Antibody variants against a Sushi domain of mouse C1r-B

The target was a Sushi domain from the mouse complement C1r-B subcomponent, and the binder was an antibody Fv made of a VH and a VL chain.

Target sequence: KNCGQPQSLSNGDFRYITTKGVTTYEASIQYHCHEPYYKMLTRAGSSESMRGIYTCTAQGIWKNEEEGEKMPRCLP

Starting design: VH: QVQLVQSGAEVKKPGSSVKVSCKASGYNFTVYPYHWVRQAPGQGLEWMGEIAADNGETDYNQRFKGRVTITADESTSTAYMELSSLRSEDTAVYYCARVNPSYGLGLAIWGQGTLVTVSS VL: DIVMTQTPLSLSVTPGQPASISCRSSQSLVDKLGFNLLHWYLQKPGQSPQLLIYEASNRASGVPDRFSGSGSGTDFTLKISRVEAEDVGVYYCMQTDSSPPTFGQGTKLEIK

Structure prediction before any mutation:
């Protein structure tokens, strides 16, 4: 399954943890907000080590272990 | 279980070539880049290069300057490192390694190492 | 290439005492996304390197909490709060900010 191009993040960006440009099953990316002006909004109790990491699932969906399918958000 | 299993030790003469294999198991081979790192006896770690297993793109440490060739074979889930024009200074343990996405860009998964001895 | 300088190159520590290892880089290791791309490894005698700390301060799973990493930019520290016999080996820092990735020279830790 292919998850496709990761969605653009307003006031942030991402990098590939796995092979650059590969968006198939198990591919992983990490979103990050443009510091110092923007911070990533996370759910209460979220682990900082999991922040912003999305992995391509067998269903072809980018998914974070804590946020699920929801895109991260970068707020001032 | 994620493992990188390397080929066995080799003894080579100066001027020859060696090709070390690194077989990946228990996961999707092509989604990860594979790195090669060597360690001469009693010495530190030296990065040699990496390959993007999906398309074969490589990045090499310039100090090996055309002597190193890294390849990947998707059908066997195996990465290879070939070092040519061997010298006694190339005697080392050669490791393959890759990331675990949970640990970002840290090389968390290493093969067991392959000793290559270059002697006349 | 980025030069990674470790100090000290050798440590001899009484069990239960703390240890501290410094790693300095010839240029900043902060990438454009704000991450410090500096990692710490332990190589126990006869073994492959083992990742301890990734991105300056994060422990890999299974690494005891007596290990901690700190620092940013060019100056990084690995600390062991109470050294145990199993901690013997050579510690390396590694940068992955610029190609080629480079390692420090290593710090050998021995039990006194």
């Amino acid at each position: 399954k292919n998850c496709g191009q990761p969605q653009s993040l307003s006031n942030g960006d991402f990098r590939y943890i796995t092979t650059k440009g590969v968006t198939t099953y198990e591919a992983s990316i990490q979103y990050h907000c443009h510091e110092p002006y923007y911070k990533m909004l996370t759910r209460a109790g979220s682990s900082e080590s999991m922040r912003g990491i999305y992995t391509c699932t067998a269903q072809g969906i980018w998914k974070n272990e804590e946020e699920g399918e929801k895109m991260p958000r970068c707020l001032p | 279980q994620v493992q990188l299993v390397q080929s066995g030790a080799e003894v080579k003469k100066p001027g020859s070539s060696v090709k070390v294999s690194c077989k990946a198991s228990g996961y999707n081979f092509t989604v990860y880049p594979y790195h090669w790192v060597r360690q001469a006896p009693g010495q530190g770690l030296e990065w040699m290069g990496e390959i993007a297993a999906d398309n074969g793109e490589t990045d090499y440490n310039q100090r090996f300057k055309g002597r190193v060739t890294i390849t990947a074979d998707e059908s066997t889930s195996t990465a290879y490192m070939e070092l040519s024009s061997l010298r006694s200074e190339d005697t080392a343990v050669y490791y393959c390694a890759r990331v675990n996405p949970s640990y970002g860009l840290g090389l968390a998964i290493w093969g067991q190492g392959t000793l290559v001895t270059v002697s006349s | 290439d980025i030069v990674m300088t470790q100090t000290p190159l050798s440590l001899s520590v009484t069990p239960g005492q703390p240890a501290s290892i410094s790693c300095r880089s010839s240029q900043s290791l902060v990438d454009k996304l704000g991450f410090n791309l500096l990692h710490w490894y332990l190589q126990k005698p006869g073994q492959s390197p083992q990742l301890l700390i990734y991105e300056a301060s994060n422990r890999a799973s299974g690494v005891p909490d007596r290990f901690s990493g700190s620092g940013s930019g060019t100056d990084f520290t690995l600390k062991i709060s109470r050294v145990e016999a199993e901690d013997v080996g050579v510690y390396y820092c590694m940068q992955t900010d610029s190609s080629p990735p480079t390692f420090g020279q290593g710090t050998k830790l021995e039990i006194k």

The site lay across several strands of the target and the loops between them. It offered charged and polar side chains, including Arg15, Thr19, Glu26 and His32, alongside the hydrophobic Ile17 and Val22. Binder residues are labelled VH or VL here, and all others belong to the target. Numbering is sequential along each chain and follows no antibody scheme. All structures and outcomes were predicted by a model, and none was checked by experiment.

1. The first variant changed VH proline 101 to glycine and VL aspartate 31 to tryptophan. In the starting design, which served as the template, the proline rested against Ser28 and the aspartate formed a salt bridge with Arg15. The verdict on the pair was reduced predicted binding, and the template was kept. The model could not place this variant reliably. A floppier loop or a bulky ring replacing a charge could each have been responsible.

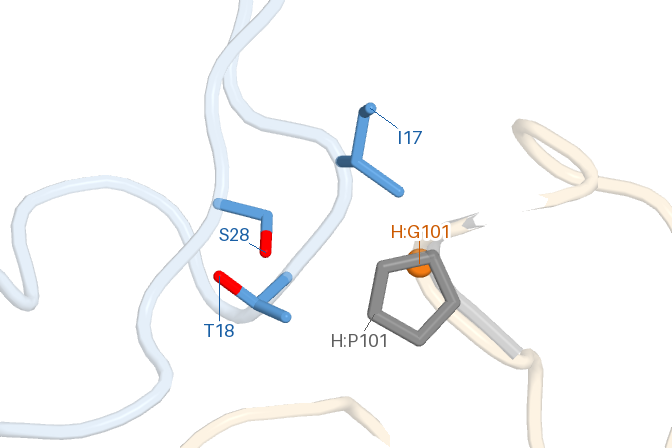
VH proline 101 to glycine, overlaid on the template's pose, with the old side chain gray, the new residue orange, and target Ile17, Thr18 and Ser28 blue. In every panel, a dashed line is a polar contact in that particular model; only those that persist from model to model count as bonds in the text.

2. VH aspartate 54, which lay against Val22 from CDR-H2, was changed to tyrosine. With tyrosine in place, the binder was predicted to outbind the template, and it became the new template. The ring also met Val22, and probably suited that hydrophobic side chain better than a carboxylate had. Elsewhere, VH Asn28 gained contact with Glu26, while the hydrogen bond from VH Tyr32 to Glu26 and the salt bridge from VL Asp31 to Arg15 disappeared, suggesting that neither was essential.

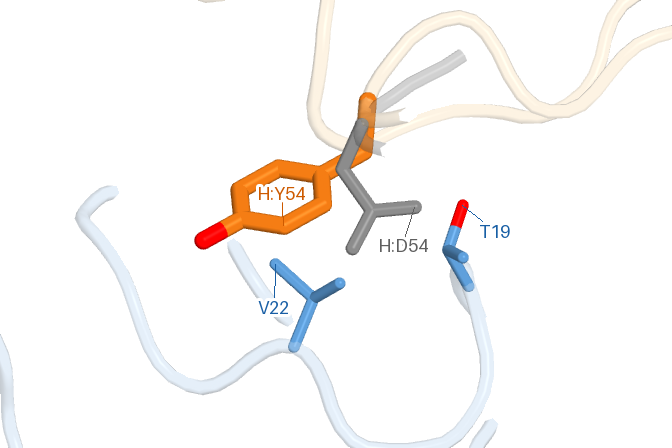
VH aspartate 54 to tyrosine, with target Thr19 and Val22.

3. VH proline 33, which only grazed Thr18 and Thr19, was changed to alanine. The model suggested that this had little effect on recognition of the target, so the template stayed. Alanine brushed the same threonines, although backbone hydrogen bonds from VH Val31 to Thr19 and from VL Leu33 to His32 were lost. The proline ring apparently contributed little.

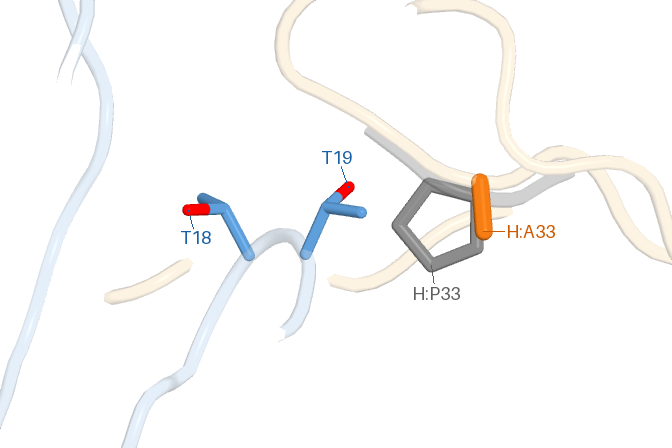
VH proline 33 to alanine, with target Thr18 and Thr19.

4. VL phenylalanine 35, whose ring lay against Arg15, Gln30 and His32, was changed to threonine. The binder with threonine underperformed the template in the prediction and was set aside. Threonine touched His32 and hydrogen-bonded to it, but no longer reached Arg15 or Gln30. VL Leu33 lost its backbone bond to His32 and gained contact with Phe14, and the polar interactions lost in variant 2 returned. These gains seemingly could not replace a broad aromatic face.

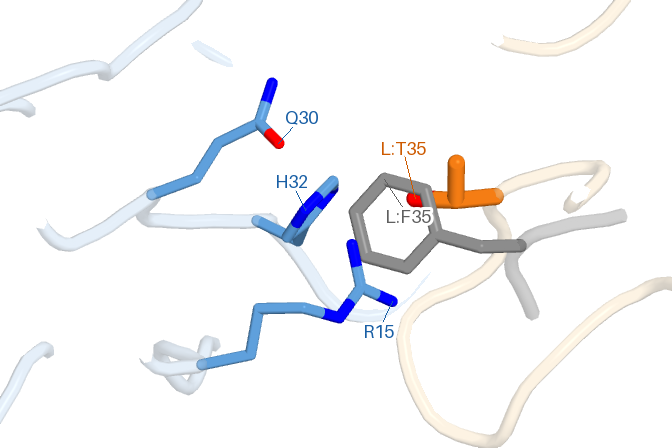
VL phenylalanine 35 to threonine, with target Arg15, Gln30 and His32.

5. This variant changed VL leucine 33 to tyrosine and VL phenylalanine 35 to tyrosine. The leucine had touched Asp13 and Arg15, with a backbone hydrogen bond to His32, and the phenylalanine had covered Arg15, Gln30 and His32. Where both substitutions were made, predicted affinity was preserved, and the template stood. The tyrosines kept all these interactions, and VL Tyr33 also leaned on His32. Retaining a ring at VL position 35 probably made the change a mild one.

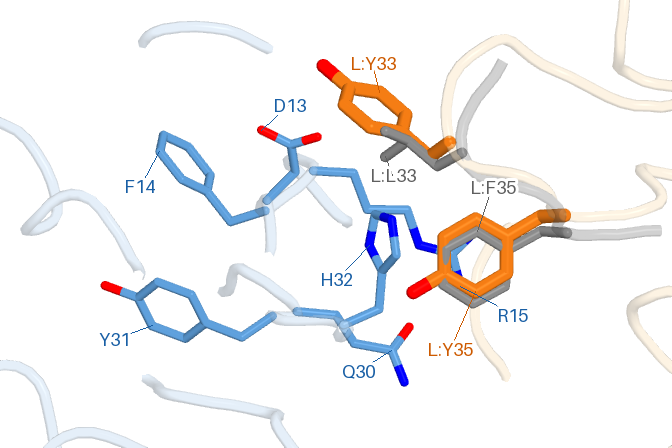
VL leucine 33 and phenylalanine 35 each changed to tyrosine, with target Asp13, Arg15, Gln30 and His32.

6. VH serine 102, in glancing contact with Ser49, Met50 and Ile53, was changed to glycine. The computed verdict was improved binding, and this variant became the template. Glycine skimmed the same residues, while nearby VH Val99 came to rest on Ile17. Removing the side chain may have let CDR-H3 settle more closely against the target.

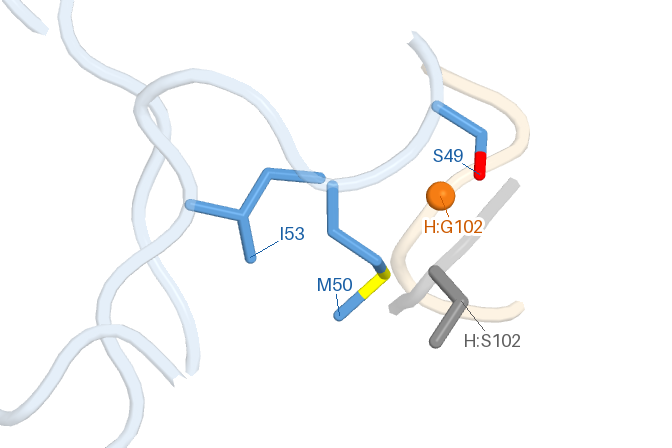
VH serine 102 to glycine, with target Ser49, Met50 and Ile53.

7. VH asparagine 28 was changed to phenylalanine, together with VH leucine 105 to tryptophan. The asparagine had hydrogen-bonded to the backbone of Tyr25 and lain against Glu26, bonding to it through its own backbone. The leucine had sat on Ile17. With both rings in place, the modelled binder fell far short of the template and was dropped. No dependable pose emerged. Lost hydrogen bonding or crowding at Ile17 could explain this, but the effects could not be separated.

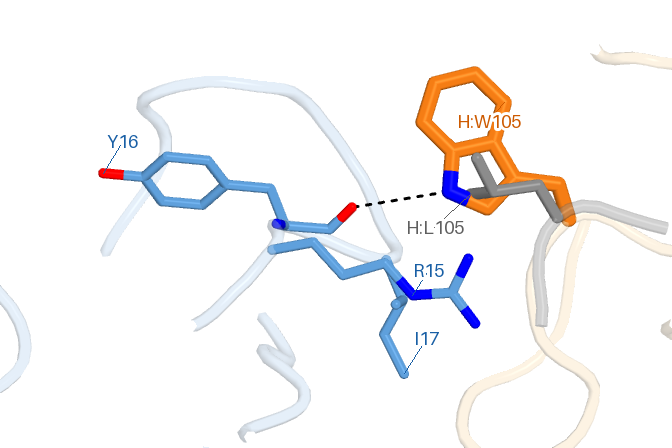
VH leucine 105 to tryptophan, with target Arg15, Tyr16 and Ile17.

8. Another pairing changed VH leucine 105 to tyrosine and VL phenylalanine 35 to glutamate. In the template, the leucine met Ile17 and the phenylalanine met Arg15 and His32. The model suggested that the pair severely hindered recognition, and neither substitution was kept. The binder's placement was too uncertain to assign contacts. Losing the VL ring plausibly hurt, as in variant 4, though the larger residue at VH position 105 may also have contributed.

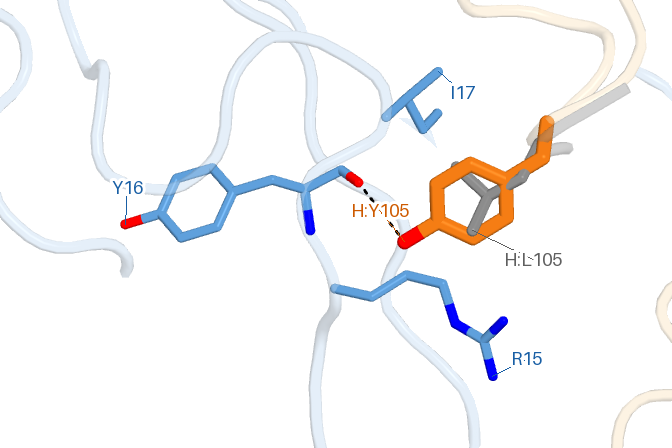
VH leucine 105 to tyrosine, with target Arg15, Tyr16 and Ile17.

9. VL proline 101, a CDR-L3 residue with no consistent target contact, was changed to tyrosine. The binder with this substitution roughly matched the template in predicted binding and did not replace it. Tyrosine found no lasting partner either, presumably because the position lay outside the interface.

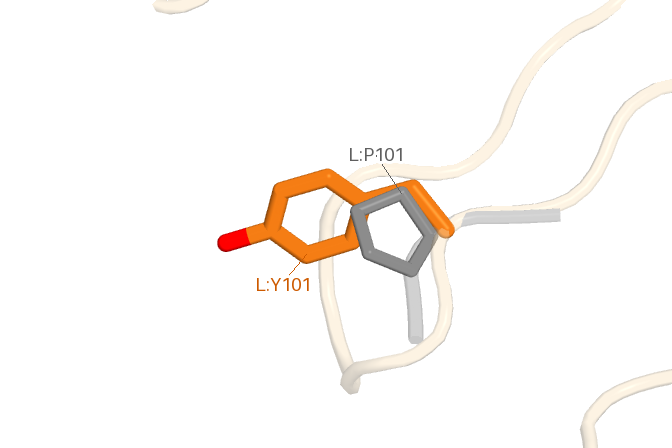
VL proline 101 to tyrosine, with no target residue near enough to show.

10. VL leucine 33 was changed to aspartate, and VL threonine 96 to asparagine. The leucine had touched Asp13 and Arg15, whereas the threonine had no regular partner on the target. With these substitutions, predicted affinity climbed, and both entered the template. VL Asp33 lay against His32 and hydrogen-bonded to it, while VL Asn96 made no stable contact. The new bond may have outweighed repulsion from the nearby, similarly charged Asp13, but neither substitution was tested alone.

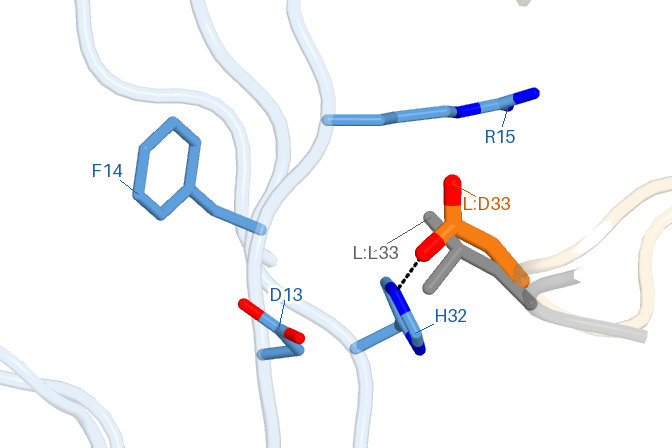
VL leucine 33 to aspartate, with target Asp13, Phe14, Arg15 and His32.

11. VH proline 101, still resting on Ser28, was changed to tryptophan. The verdict was greatly reduced predicted binding, so proline stayed. Tryptophan contacted Met50 instead of Ser28, and VH Val31 picked up Val22. Proline's compact, rigid ring probably held CDR-H3 in a suitable shape, a reading also consistent with the glycine in variant 1.

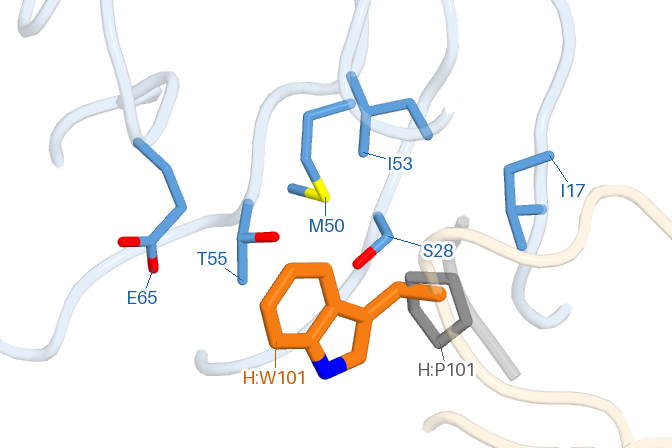
VH proline 101 to tryptophan, with target residues including Ile17, Ser28, Met50 and Ile53.

12. VH proline 33, which in this template lay against Thr19, was changed to leucine. With leucine in place, the binder appeared to match the template in the model, and proline was retained. Leucine only brushed Thr18 and Thr19, while VH Pro101 gained contact with Ile17. Together with the alanine result, this suggested that the position tolerated nonpolar side chains of different sizes.

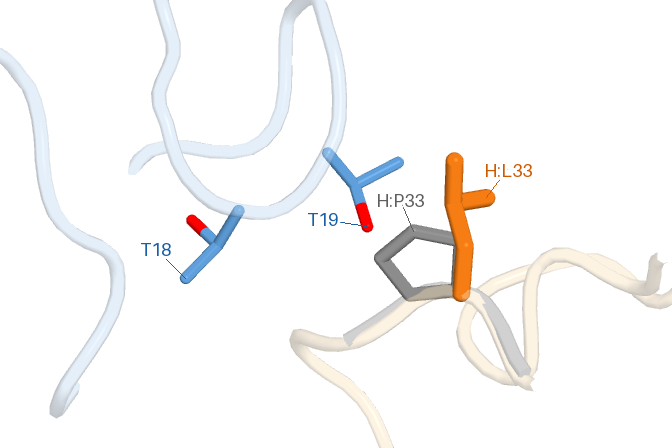
VH proline 33 to leucine, with target Thr18 and Thr19.

13. VH glycine 102, at the fringe of Ser49, Met50 and Ile53, was changed to glutamate. The model suggested that this hindered recognition, and the template was unchanged. Glutamate lay against Met50, and VH Pro101 again reached Ile17. A charge beside hydrophobic residues, or the loss of glycine's backbone freedom, may have cost more than the added contacts supplied.

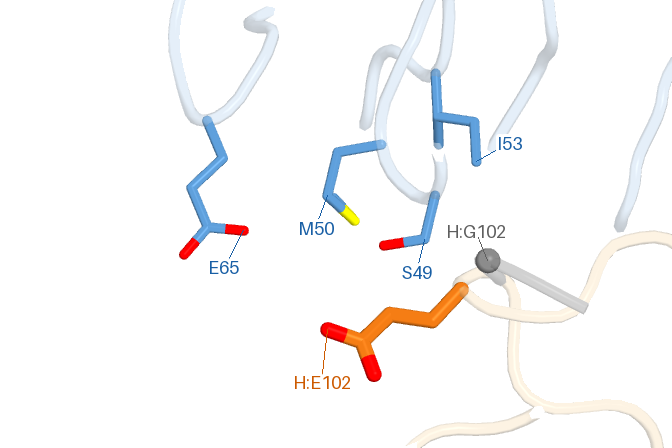
VH glycine 102 to glutamate, with target Ser49, Met50, Ile53 and Glu65.

14. VL phenylalanine 35, in contact with Arg15 and His32, was changed to tyrosine on its own. The resulting binder was predicted to perform about as well as the template, which was kept. Tyrosine held the same partners, although VL Asp33 lost its hydrogen bond to His32. As in variant 5, the ring seemed to be what mattered, with no net benefit from the hydroxyl.

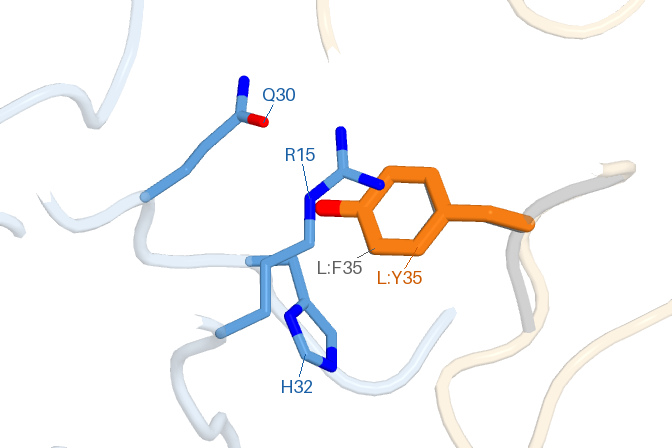
VL phenylalanine 35 to tyrosine, with target Arg15, Gln30 and His32.

15. VH valine 31 was changed to arginine. The valine had nestled among Thr18, Glu26 and Ala27 while its backbone hydrogen-bonded to Thr19. With this substitution, predicted affinity fell sharply, and valine stayed. Arginine kept the Thr19 bonds and added a bond to the backbone of Tyr25, but lost valine's close packing, and VH Asn28 lost its backbone bond to Glu26. The long, charged side chain was probably a poor fit for a spot that suited a short, branched one.

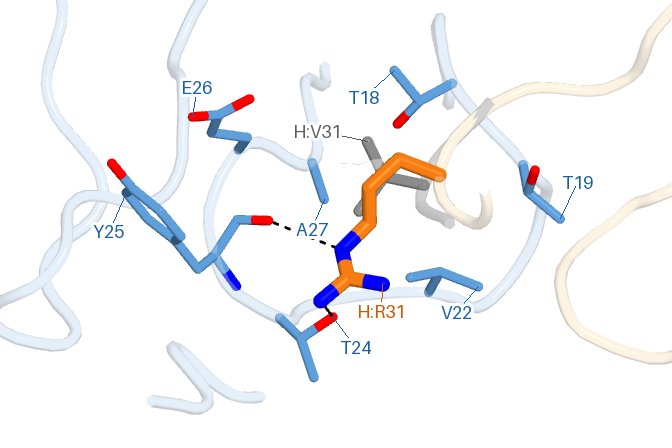
VH valine 31 to arginine, with target residues including Thr18, Thr19, Tyr25, Glu26 and Ala27.

The best design overall was variant 10, which carried VH aspartate 54 to tyrosine, VH serine 102 to glycine, VL leucine 33 to aspartate and VL threonine 96 to asparagine. It was predicted to bind far better than the starting design, with moderate confidence in the modelled interface.

Its sequence: VH: QVQLVQSGAEVKKPGSSVKVSCKASGYNFTVYPYHWVRQAPGQGLEWMGEIAAYNGETDYNQRFKGRVTITADESTSTAYMELSSLRSEDTAVYYCARVNPGYGLGLAIWGQGTLVTVSS VL: DIVMTQTPLSLSVTPGQPASISCRSSQSLVDKDGFNLLHWYLQKPGQSPQLLIYEASNRASGVPDRFSGSGSGTDFTLKISRVEAEDVGVYYCMQNDSSPPTFGQGTKLEIK

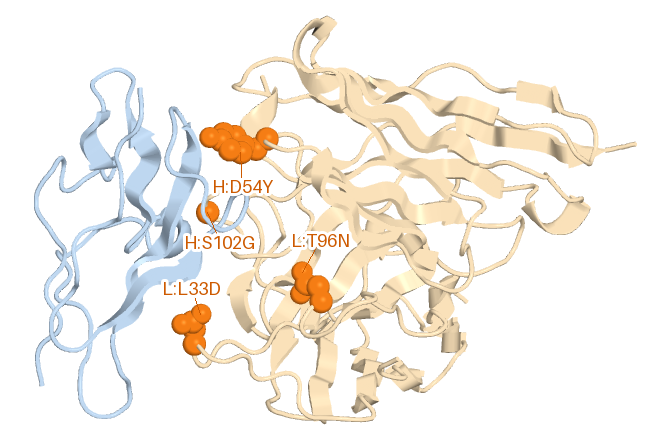
The whole final complex, with the target pale blue, the binder pale orange and the side chains that differ from the start as orange spheres.

On VH, the predictions favored a compact valine at position 31, fitted among Thr18, Glu26 and Ala27 with its backbone bonded to Thr19, and a tyrosine over an aspartate at position 54, facing Val22. In CDR-H3 they favored VH Pro101 against Ser28, followed by VH Gly102. The best design also used the aliphatic VH Val99 and VH Leu105 to cover Ile17, and VH Asn28 to bond with Tyr25 and Glu26, though none of these was varied alone.

On VL, they favored an aromatic ring at position 35, either phenylalanine or tyrosine, against Arg15 and His32. VL Asp33 beside His32 was favored in combination with VL Asn96, and VL Glu55, never varied, supplied a salt bridge to Arg15. VH position 33 and VL position 101 tolerated the substitutions tried. The predictions argued against arginine at VH 31, tryptophan at VH 101, glutamate at VH 102 and removal of the ring at VL 35. Large aromatics at VH 28 and VH 105 also looked risky, although that evidence came only from paired substitutions.